Client: The target is a possible transcriptional regulatory protein from Mycobacteriales, with this sequence: MALLLREAIGDTLRSARSGQGKTLREVSDSARVSLGYLSEVERGRKEASSELLAAICGALDVPLSQVLSEVSERLARREAPVAASEAALASTAGSLSGIDVATKVVIPQVRAMAAA

The starting design is a 77-residue minibinder: PPYYPYNENYLFRPDENGVYLYYYDPRTGRYFFMYFDIGPDGDEISENDREDLLDILDFKSEEELRRFLREVRRLYQ

Computed backbone of the complex, before any changes:
């Protein structure tokens, strides 16, 4: 199943917050955003604005670029890795036979979708 | 379904497959609502939704959460 952009952003932010042991309340207080809005963003139900992303990243003391890098990786793991990714996996992972790329099993009922 | 009070800061409204939570957030100055999918029987809640409900409504235990979810379902019927 394809991962929407807002879902990847939400997952990434939640992982960062949980990895620091911070609650929704602590981060929402620090970022000056509503607790419910942060929850909606982390659960992938709302699009995070650039301003909100910056505020949350600041509260977590994590660079926005690092968050976006992880978002990109999460999206890539759910996309069909047929081009450079497949070639890179083959060359980089000469011994990484355990990497499960779903390029040949294209799953039509689970659509690859970019989040808006 | 009508809006029901949960505590001094939250109202909730049952929905066919979930629940709306409503609050006024003085930090942002905005009225906000959230939606949680809990399923028609109140037992299909995702891990992330469950964790957030626990934090948002300040439940002390999973049992308290389960009671809330069952009440939401009862009130929808």
């Amino acid at each position: 199943m394809a991962l929407l952009l807002r879902e990847a952003i939400g997952d990434t932010l939640r992982s960062a917050r949980s990895g620091q042991g911070k609650t929704l309340r602590e981060v929402s207080d620090s970022a000056r955003v509503s607790l419910g809005y942060l929850s909606e963003v982390e659960r992938g139900r709302k699009e995070a604005s650039s301003e909100l992303l910056a505020a949350i990243c600041g509260a977590l003391d994590v660079p926005l670029s690092q968050v976006l890098s992880e978002v990109s990786e999460r999206l890539a793991r759910r996309e069909a890795p047929v081009a450079a990714s497949e070639a890179a996996l083959a060359s980089t992972a000469g011994s990484l036979s355990g990497i499960d790329v779903a390029t040949k099993v294209v799953i039509p009922q689970v659509r690859a979708m970019a989040a808006a | 379904p009508p809006y029901y009070p949960y505590n001094e800061n939250y109202l909730f409204r049952p929905d066919e497959n979930g629940v709306y939570l409503y609050y006024y957030d003085p930090r942002t100055g905005r009225y906000f609502f959230m939606y949680f999918d809990i399923g028609p029987d109140g037992d299909e809640i995702s891990e992330n939704d469950r964790e957030d409900l626990l934090d948002i409504l300040d439940f002390k235990s999973e049992e308290e959460l389960r009671r809330f979810l069952r009440e939401v379902r009862r009130l929808y019927q």

Where does it sit on the target?

Consultant: On a mostly helical, arginine-rich site that includes the target's R14, T23 to R25, and much of S34 to K46. The binder meets it mainly with its fourth strand and first helix. Every structure and binding effect I describe is predicted by computation, not measured.

Client: Each replacement is made in the best binder so far, the working design, and compared with it. Is binding lower or higher after F36Y?

Consultant: Much lower, by prediction. The binder's F36, on the fourth strand, rests against the target's R43. Tyrosine adds only a hydroxyl, yet the binder can no longer be placed reliably. The spot may have little tolerance for a polar group at the ring's tip. F36 stays.

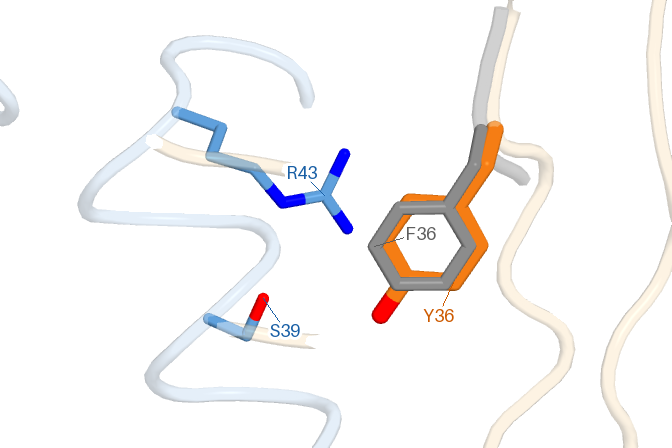
F36Y near the target's S39 and R43, overlaid on the earlier pose, with the old side chain gray, the new one orange and target residues blue. Each close-up shows one of several predicted models, with close polar atoms joined by dashes; the text follows the consensus of the predictions, so the two can differ.

Client: Is binding preserved in the F32Y design?

Consultant: No, it's predicted to be reduced. F32, on the same strand, lies against the target's G36, Y37, E40 and K46. With tyrosine, the binding arrangement becomes uncertain. Perhaps the longer, rigid side chain fits poorly there, so F32 is kept.

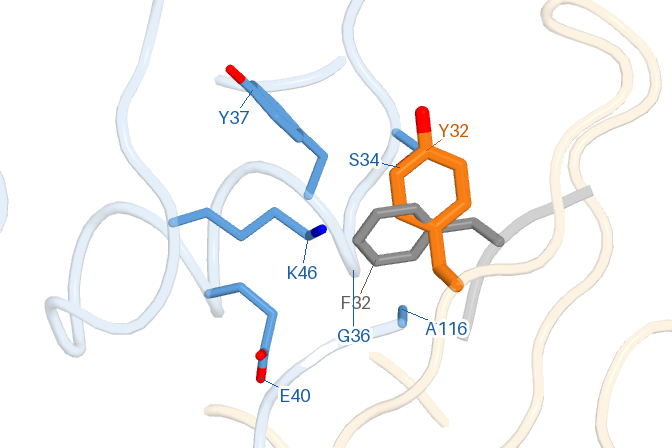
F32Y beside the target's G36, Y37, E40 and K46.

Client: Would D55E hurt the binder's grip?

Consultant: No, it should improve it greatly. D55, in the first helix, hydrogen-bonds to the target's R25 only through its own backbone. In a shifted pose, E55 keeps that bond, nestles against the target's L24, and hydrogen-bonds to T23 and the backbone of L24 and R25. The extra methylene probably lets the carboxylate reach partners that aspartate cannot. D55E enters the working design.

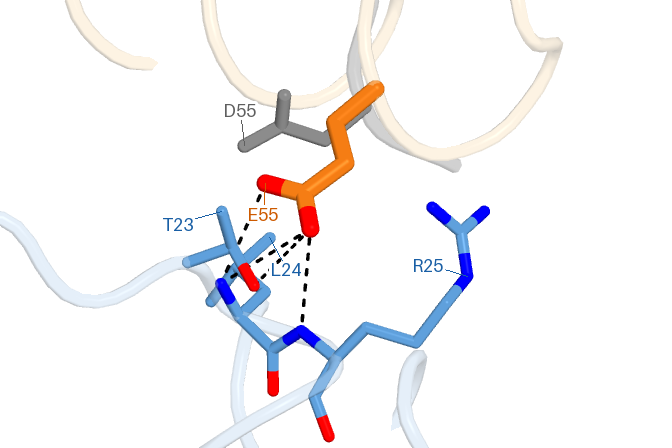
D55E with the target's T23, L24 and R25.

Client: Describe the change in predicted affinity from F36E.

Consultant: Predicted affinity falls sharply. Glutamate might seem a natural partner for the target's R43, but swapping out the ring that leans on it leaves no dependable pose. Together with the tyrosine result, this suggests that the position needs a nonpolar surface of about phenylalanine's shape. F36 remains.

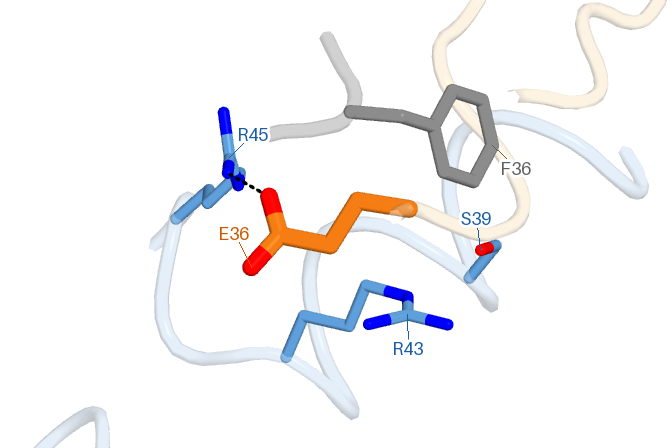
F36E near the target's S39, R43 and R45.

Client: What happens to binding with E55K?

Consultant: It likely goes far down. The glutamate's bonds to the target's T23, L24 and R25 vanish, lysine finds no lasting partner, and the binder sits differently. Lysine's charged tip cannot accept hydrogen bonds as a carboxylate does, and it may also be repelled by R25. The working design keeps E55.

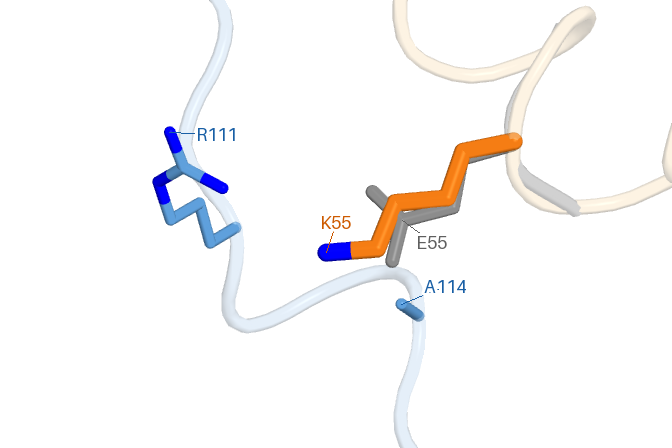
E55K with the target's R111 and A114, the old binder overlaid on the new pose.

Client: Is binding lower or higher after E55L?

Consultant: Far lower in the predictions, with no trustworthy placement of the binder. Leucine could in principle lie against the target's L24, but its side chain cannot form glutamate's hydrogen bonds. Compared across aspartate, lysine and leucine, E55 appears to supply both the reach and the chemistry needed, and it stays.

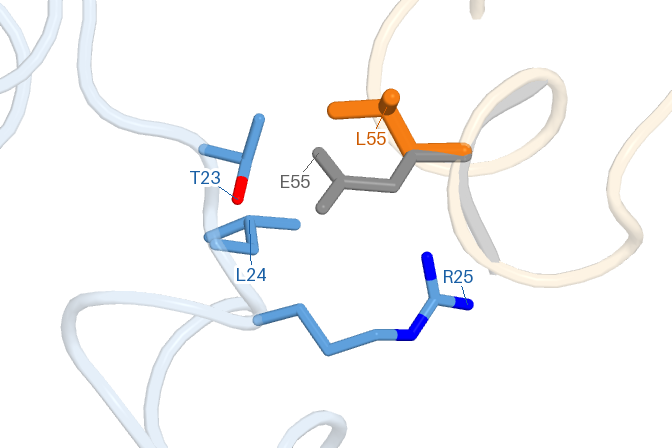
E55L overlaid on the earlier pose, beside the target's T23, L24 and R25.

Client: Is binding preserved with D52S?

Consultant: No, it's expected to be greatly reduced. D52, in the first helix, forms salt bridges with the target's R14 and R43, touches L24 and S39, and hydrogen-bonds to S39. Serine is shorter and uncharged, so it presumably cannot hold those arginines, and the design has no well-defined pose. D52 is retained.

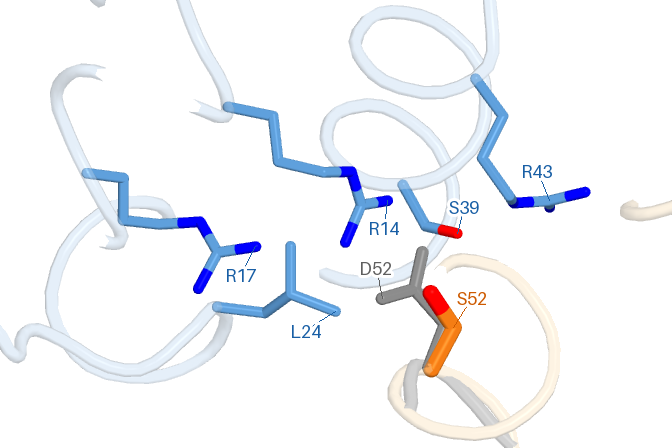
D52S overlaid on the earlier pose, among the target's R14, L24, S39 and R43.

Client: Would D25A hurt the binder's grip?

Consultant: Yes, it's predicted to weaken binding. Neither the binder's D25, on the third strand, nor the alanine makes steady contact with the target. However, the pose shifts and the binder's Y23 loses its hydrogen bond to the target's S34. D25 may help indirectly by keeping its strand in position, and it stays.

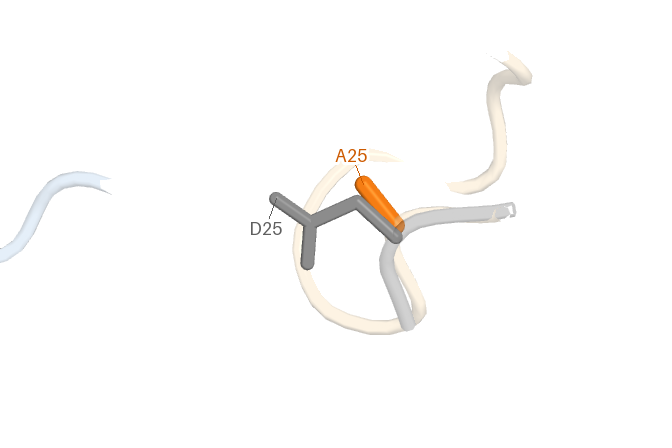
D25A with the old binder overlaid on the new pose and no target residue close enough to draw.

Client: How does predicted affinity change with Y23E?

Consultant: Predicted affinity rises. Y23, on the third strand, hydrogen-bonds to the target's S34. Glutamate does so too, and adds a bond to the backbone of the target's G36. The pose adjusts, and the binder's E51 gains a salt bridge with the target's R14. As at position 55, a carboxylate seems well suited to exposed target backbone, though the E51 contact may contribute. Y23E joins D55E in the working design.

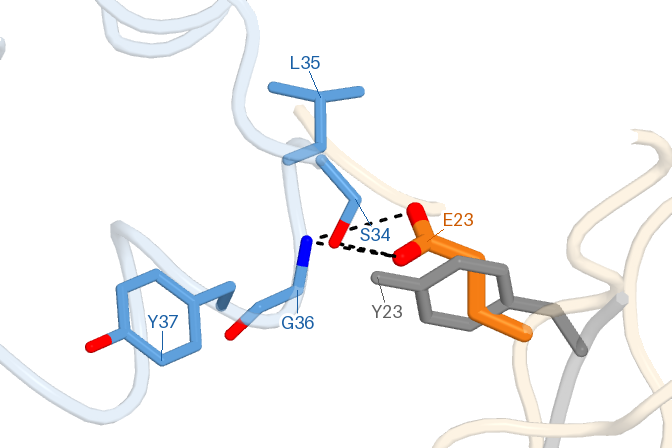
Y23E with the target's S34, L35, G36 and Y37, the old binder overlaid on the new pose.

Client: What happens to binding with E62W?

Consultant: It likely stays put. Position 62 is in the binder's second helix, where neither residue engages the target consistently. As the pose shifts, the backbone of the binder's E55 gains a hydrogen bond to the target's R25, while E51 loses its bridge to the target's R14. These changes may offset each other. The replacement isn't carried forward.

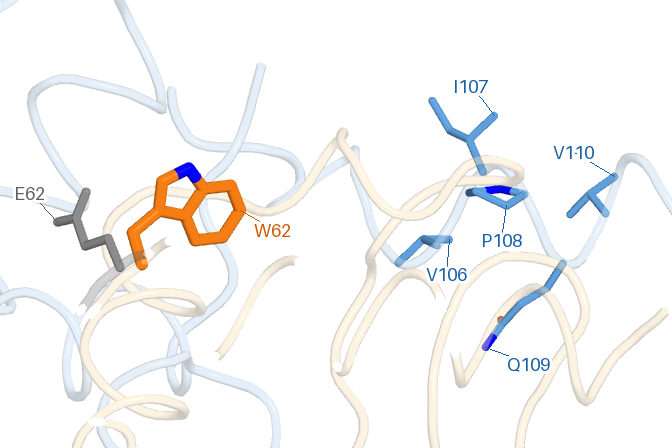
E62W near the target's V106 to V110.

Client: Is binding lower or higher after F32E?

Consultant: Neither; it's predicted to be essentially the same. Glutamate gives up the ring's broad packing but still touches the target's Y37 and forms a salt bridge with K46. With the binder slightly repositioned, the backbone of its F33 also bonds to K46. Polar gains plausibly balance the lost packing, and a flexible glutamate may adapt where tyrosine cannot. The working design keeps F32.

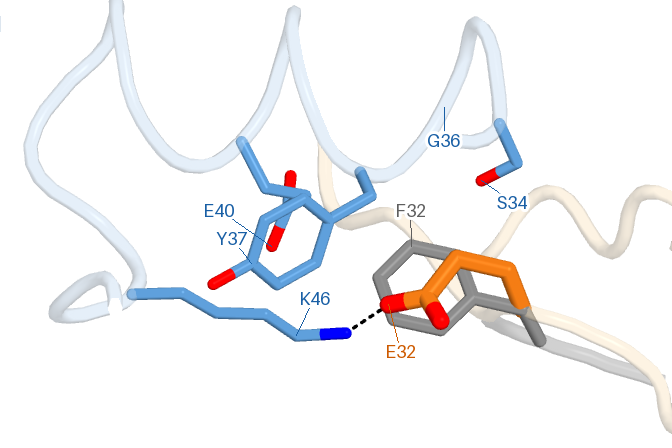
F32E beside the target's G36, Y37, E40 and K46.

Client: Is binding preserved in the R66V design?

Consultant: Yes, essentially preserved in the model. The pose moves, but neither arginine nor valine at this second-helix position holds on to the target, which may be why losing the charge matters so little. R66 stays.

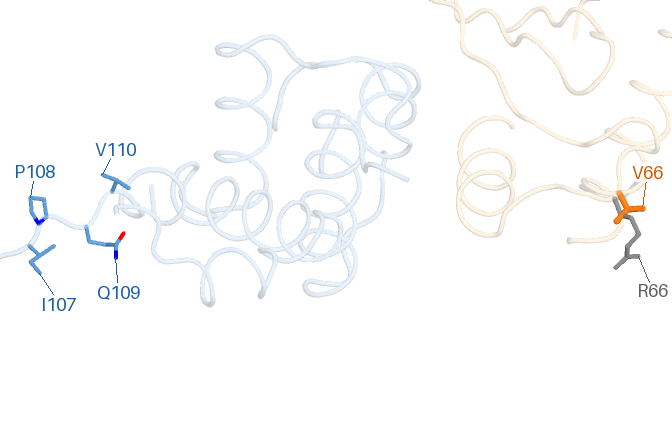
R66V near the target's I107 to V110.

Client: Would E64Q hurt the binder's grip?

Consultant: No, binding should hold steady. This turns an acid into an amide of similar size, again in the second helix. The pose shifts, but there is no persistent target contact before or after. The working design is unchanged.

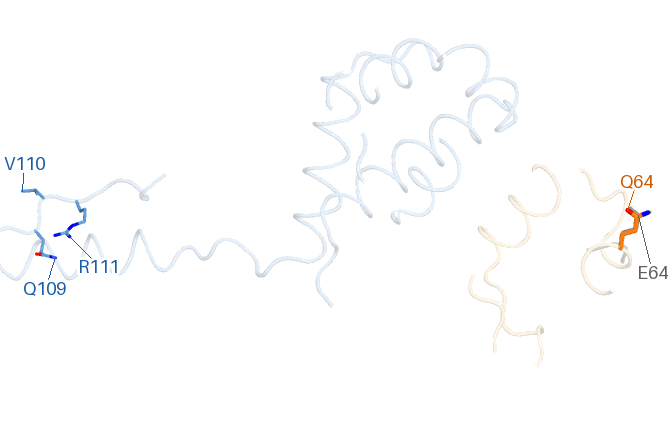
E64Q with the target's Q109, V110 and R111.

Client: Describe the change in predicted affinity from L54P.

Consultant: Predicted affinity falls. Neither residue has a stable target partner, but position 54 lies in the first helix between the binder's D52 and E55. Proline lacks the backbone hydrogen that a helix relies on and probably distorts this stretch. In keeping with that, the pose shifts and D52 no longer rests against the target's S39. L54 is kept.

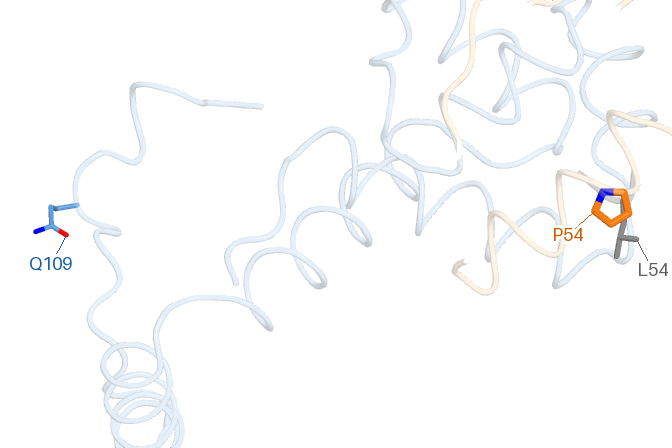
L54P near the target's Q109.

Client: What happens to binding with L75Y?

Consultant: It likely stays where it is. Position 75 lies toward the end of the binder's second helix. Despite some movement of the pose, the larger tyrosine finds no more of a foothold on the target than leucine does, and it isn't adopted.

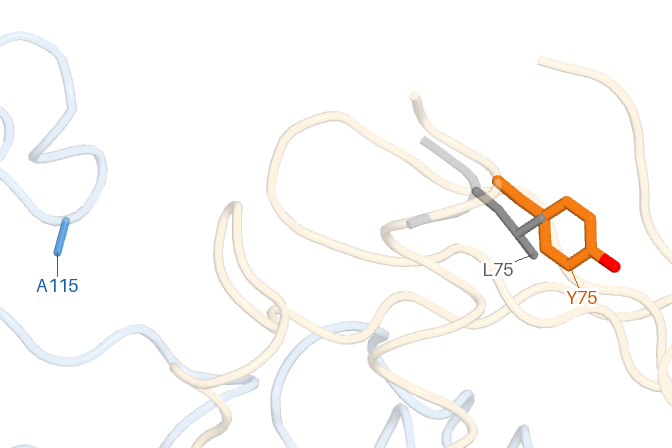
L75Y near the target's A115.

Client: Is binding lower or higher after D58E?

Consultant: Higher, by prediction. D58, in the loop after the first helix, has no regular contact with the target. In a shifted pose, E58 forms a salt bridge with the target's R25. Since the charge is the same, the added reach is the likely reason. The working design becomes Y23E+D55E+D58E.

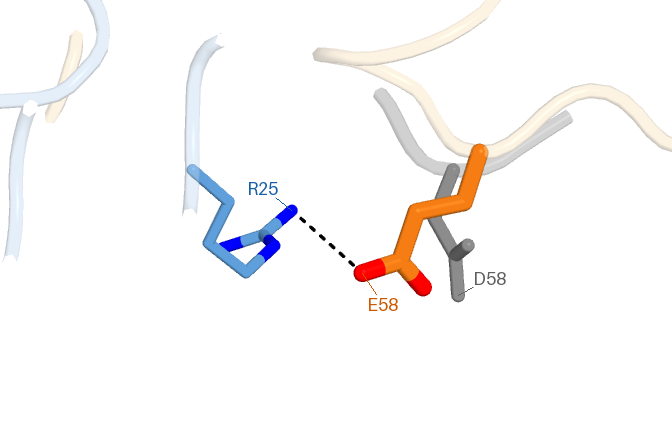
D58E with the target's R25.

Client: Is binding preserved with D49S?

Consultant: Yes, it's expected to be essentially preserved. D49, in the first helix, forms a salt bridge with the target's R43, whereas serine only grazes it. That bridge appears dispensable, perhaps because the binder's D52 already pairs with R43. The same replacement can thus have very different costs one helical turn apart. With nothing gained, D49 stays.

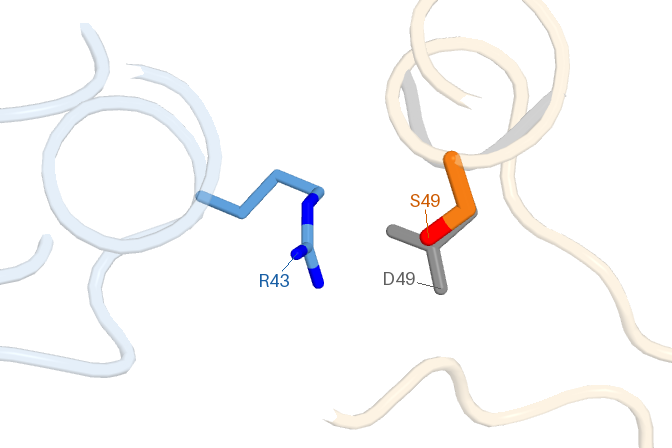
D49S beside the target's R43.

Client: Would Y35R hurt the binder's grip?

Consultant: No, predicted binding holds steady. Y35, on the fourth strand, uses its backbone to hydrogen-bond with the target's E40, R43 and R45, and also lies along R45. Arginine retains all of this, and the binder's N48 picks up contact with the target's R43. The side chain probably matters less because the backbone does the bonding. Y35 remains.

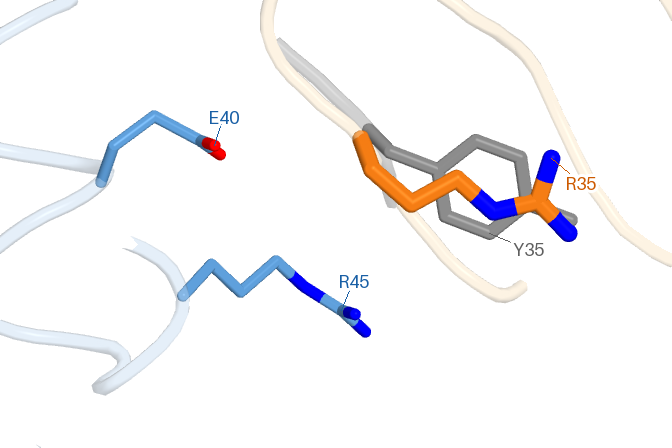
Y35R with the target's E40 and R45.

Client: Which design comes out best overall?

Consultant: Y23E+D55E+D58E, which is predicted to bind far better than the start and has a confidently modelled interface. Its sequence is: PPYYPYNENYLFRPDENGVYLYEYDPRTGRYFFMYFDIGPDGDEISENDREDLLEILEFKSEEELRRFLREVRRLYQ

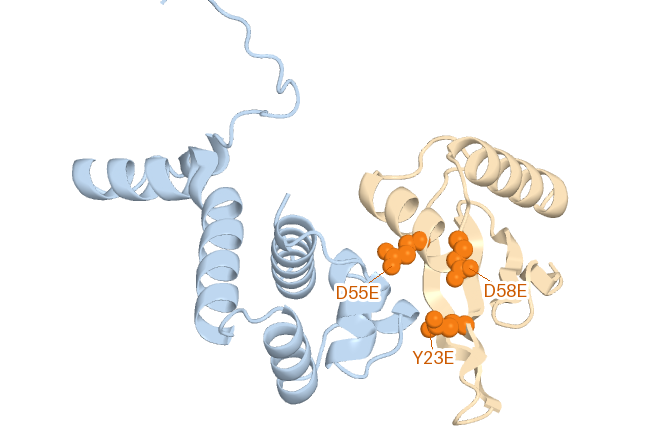
The whole final complex, with the target pale blue, the binder pale orange and the side chains of Y23E+D55E+D58E as orange spheres.

Client: So what does this target want from a binder?

Consultant: The predictions favor acidic side chains long enough to reach their partners. That means glutamate at binder position 55 for the target's T23 to R25, at 23 for its S34 and G36, and at 58 for its R25, along with aspartate at 52 between its R14 and R43.

On the binder's fourth strand, they favor phenylalanine at 36 and a backbone at 35 placed to hydrogen-bond, with either tyrosine or arginine there. Position 32 accepts phenylalanine or glutamate. Position 49 tolerates serine, and the replacements tried in the second helix make little difference.

They argue against tyrosine at 32 or 36, glutamate at 36, serine at 52, and lysine or leucine at 55. Even without direct contact, the binder's D25 and L54 are worth keeping, since alanine at the former and proline at the latter seem to unsettle the neighbors that do meet the target.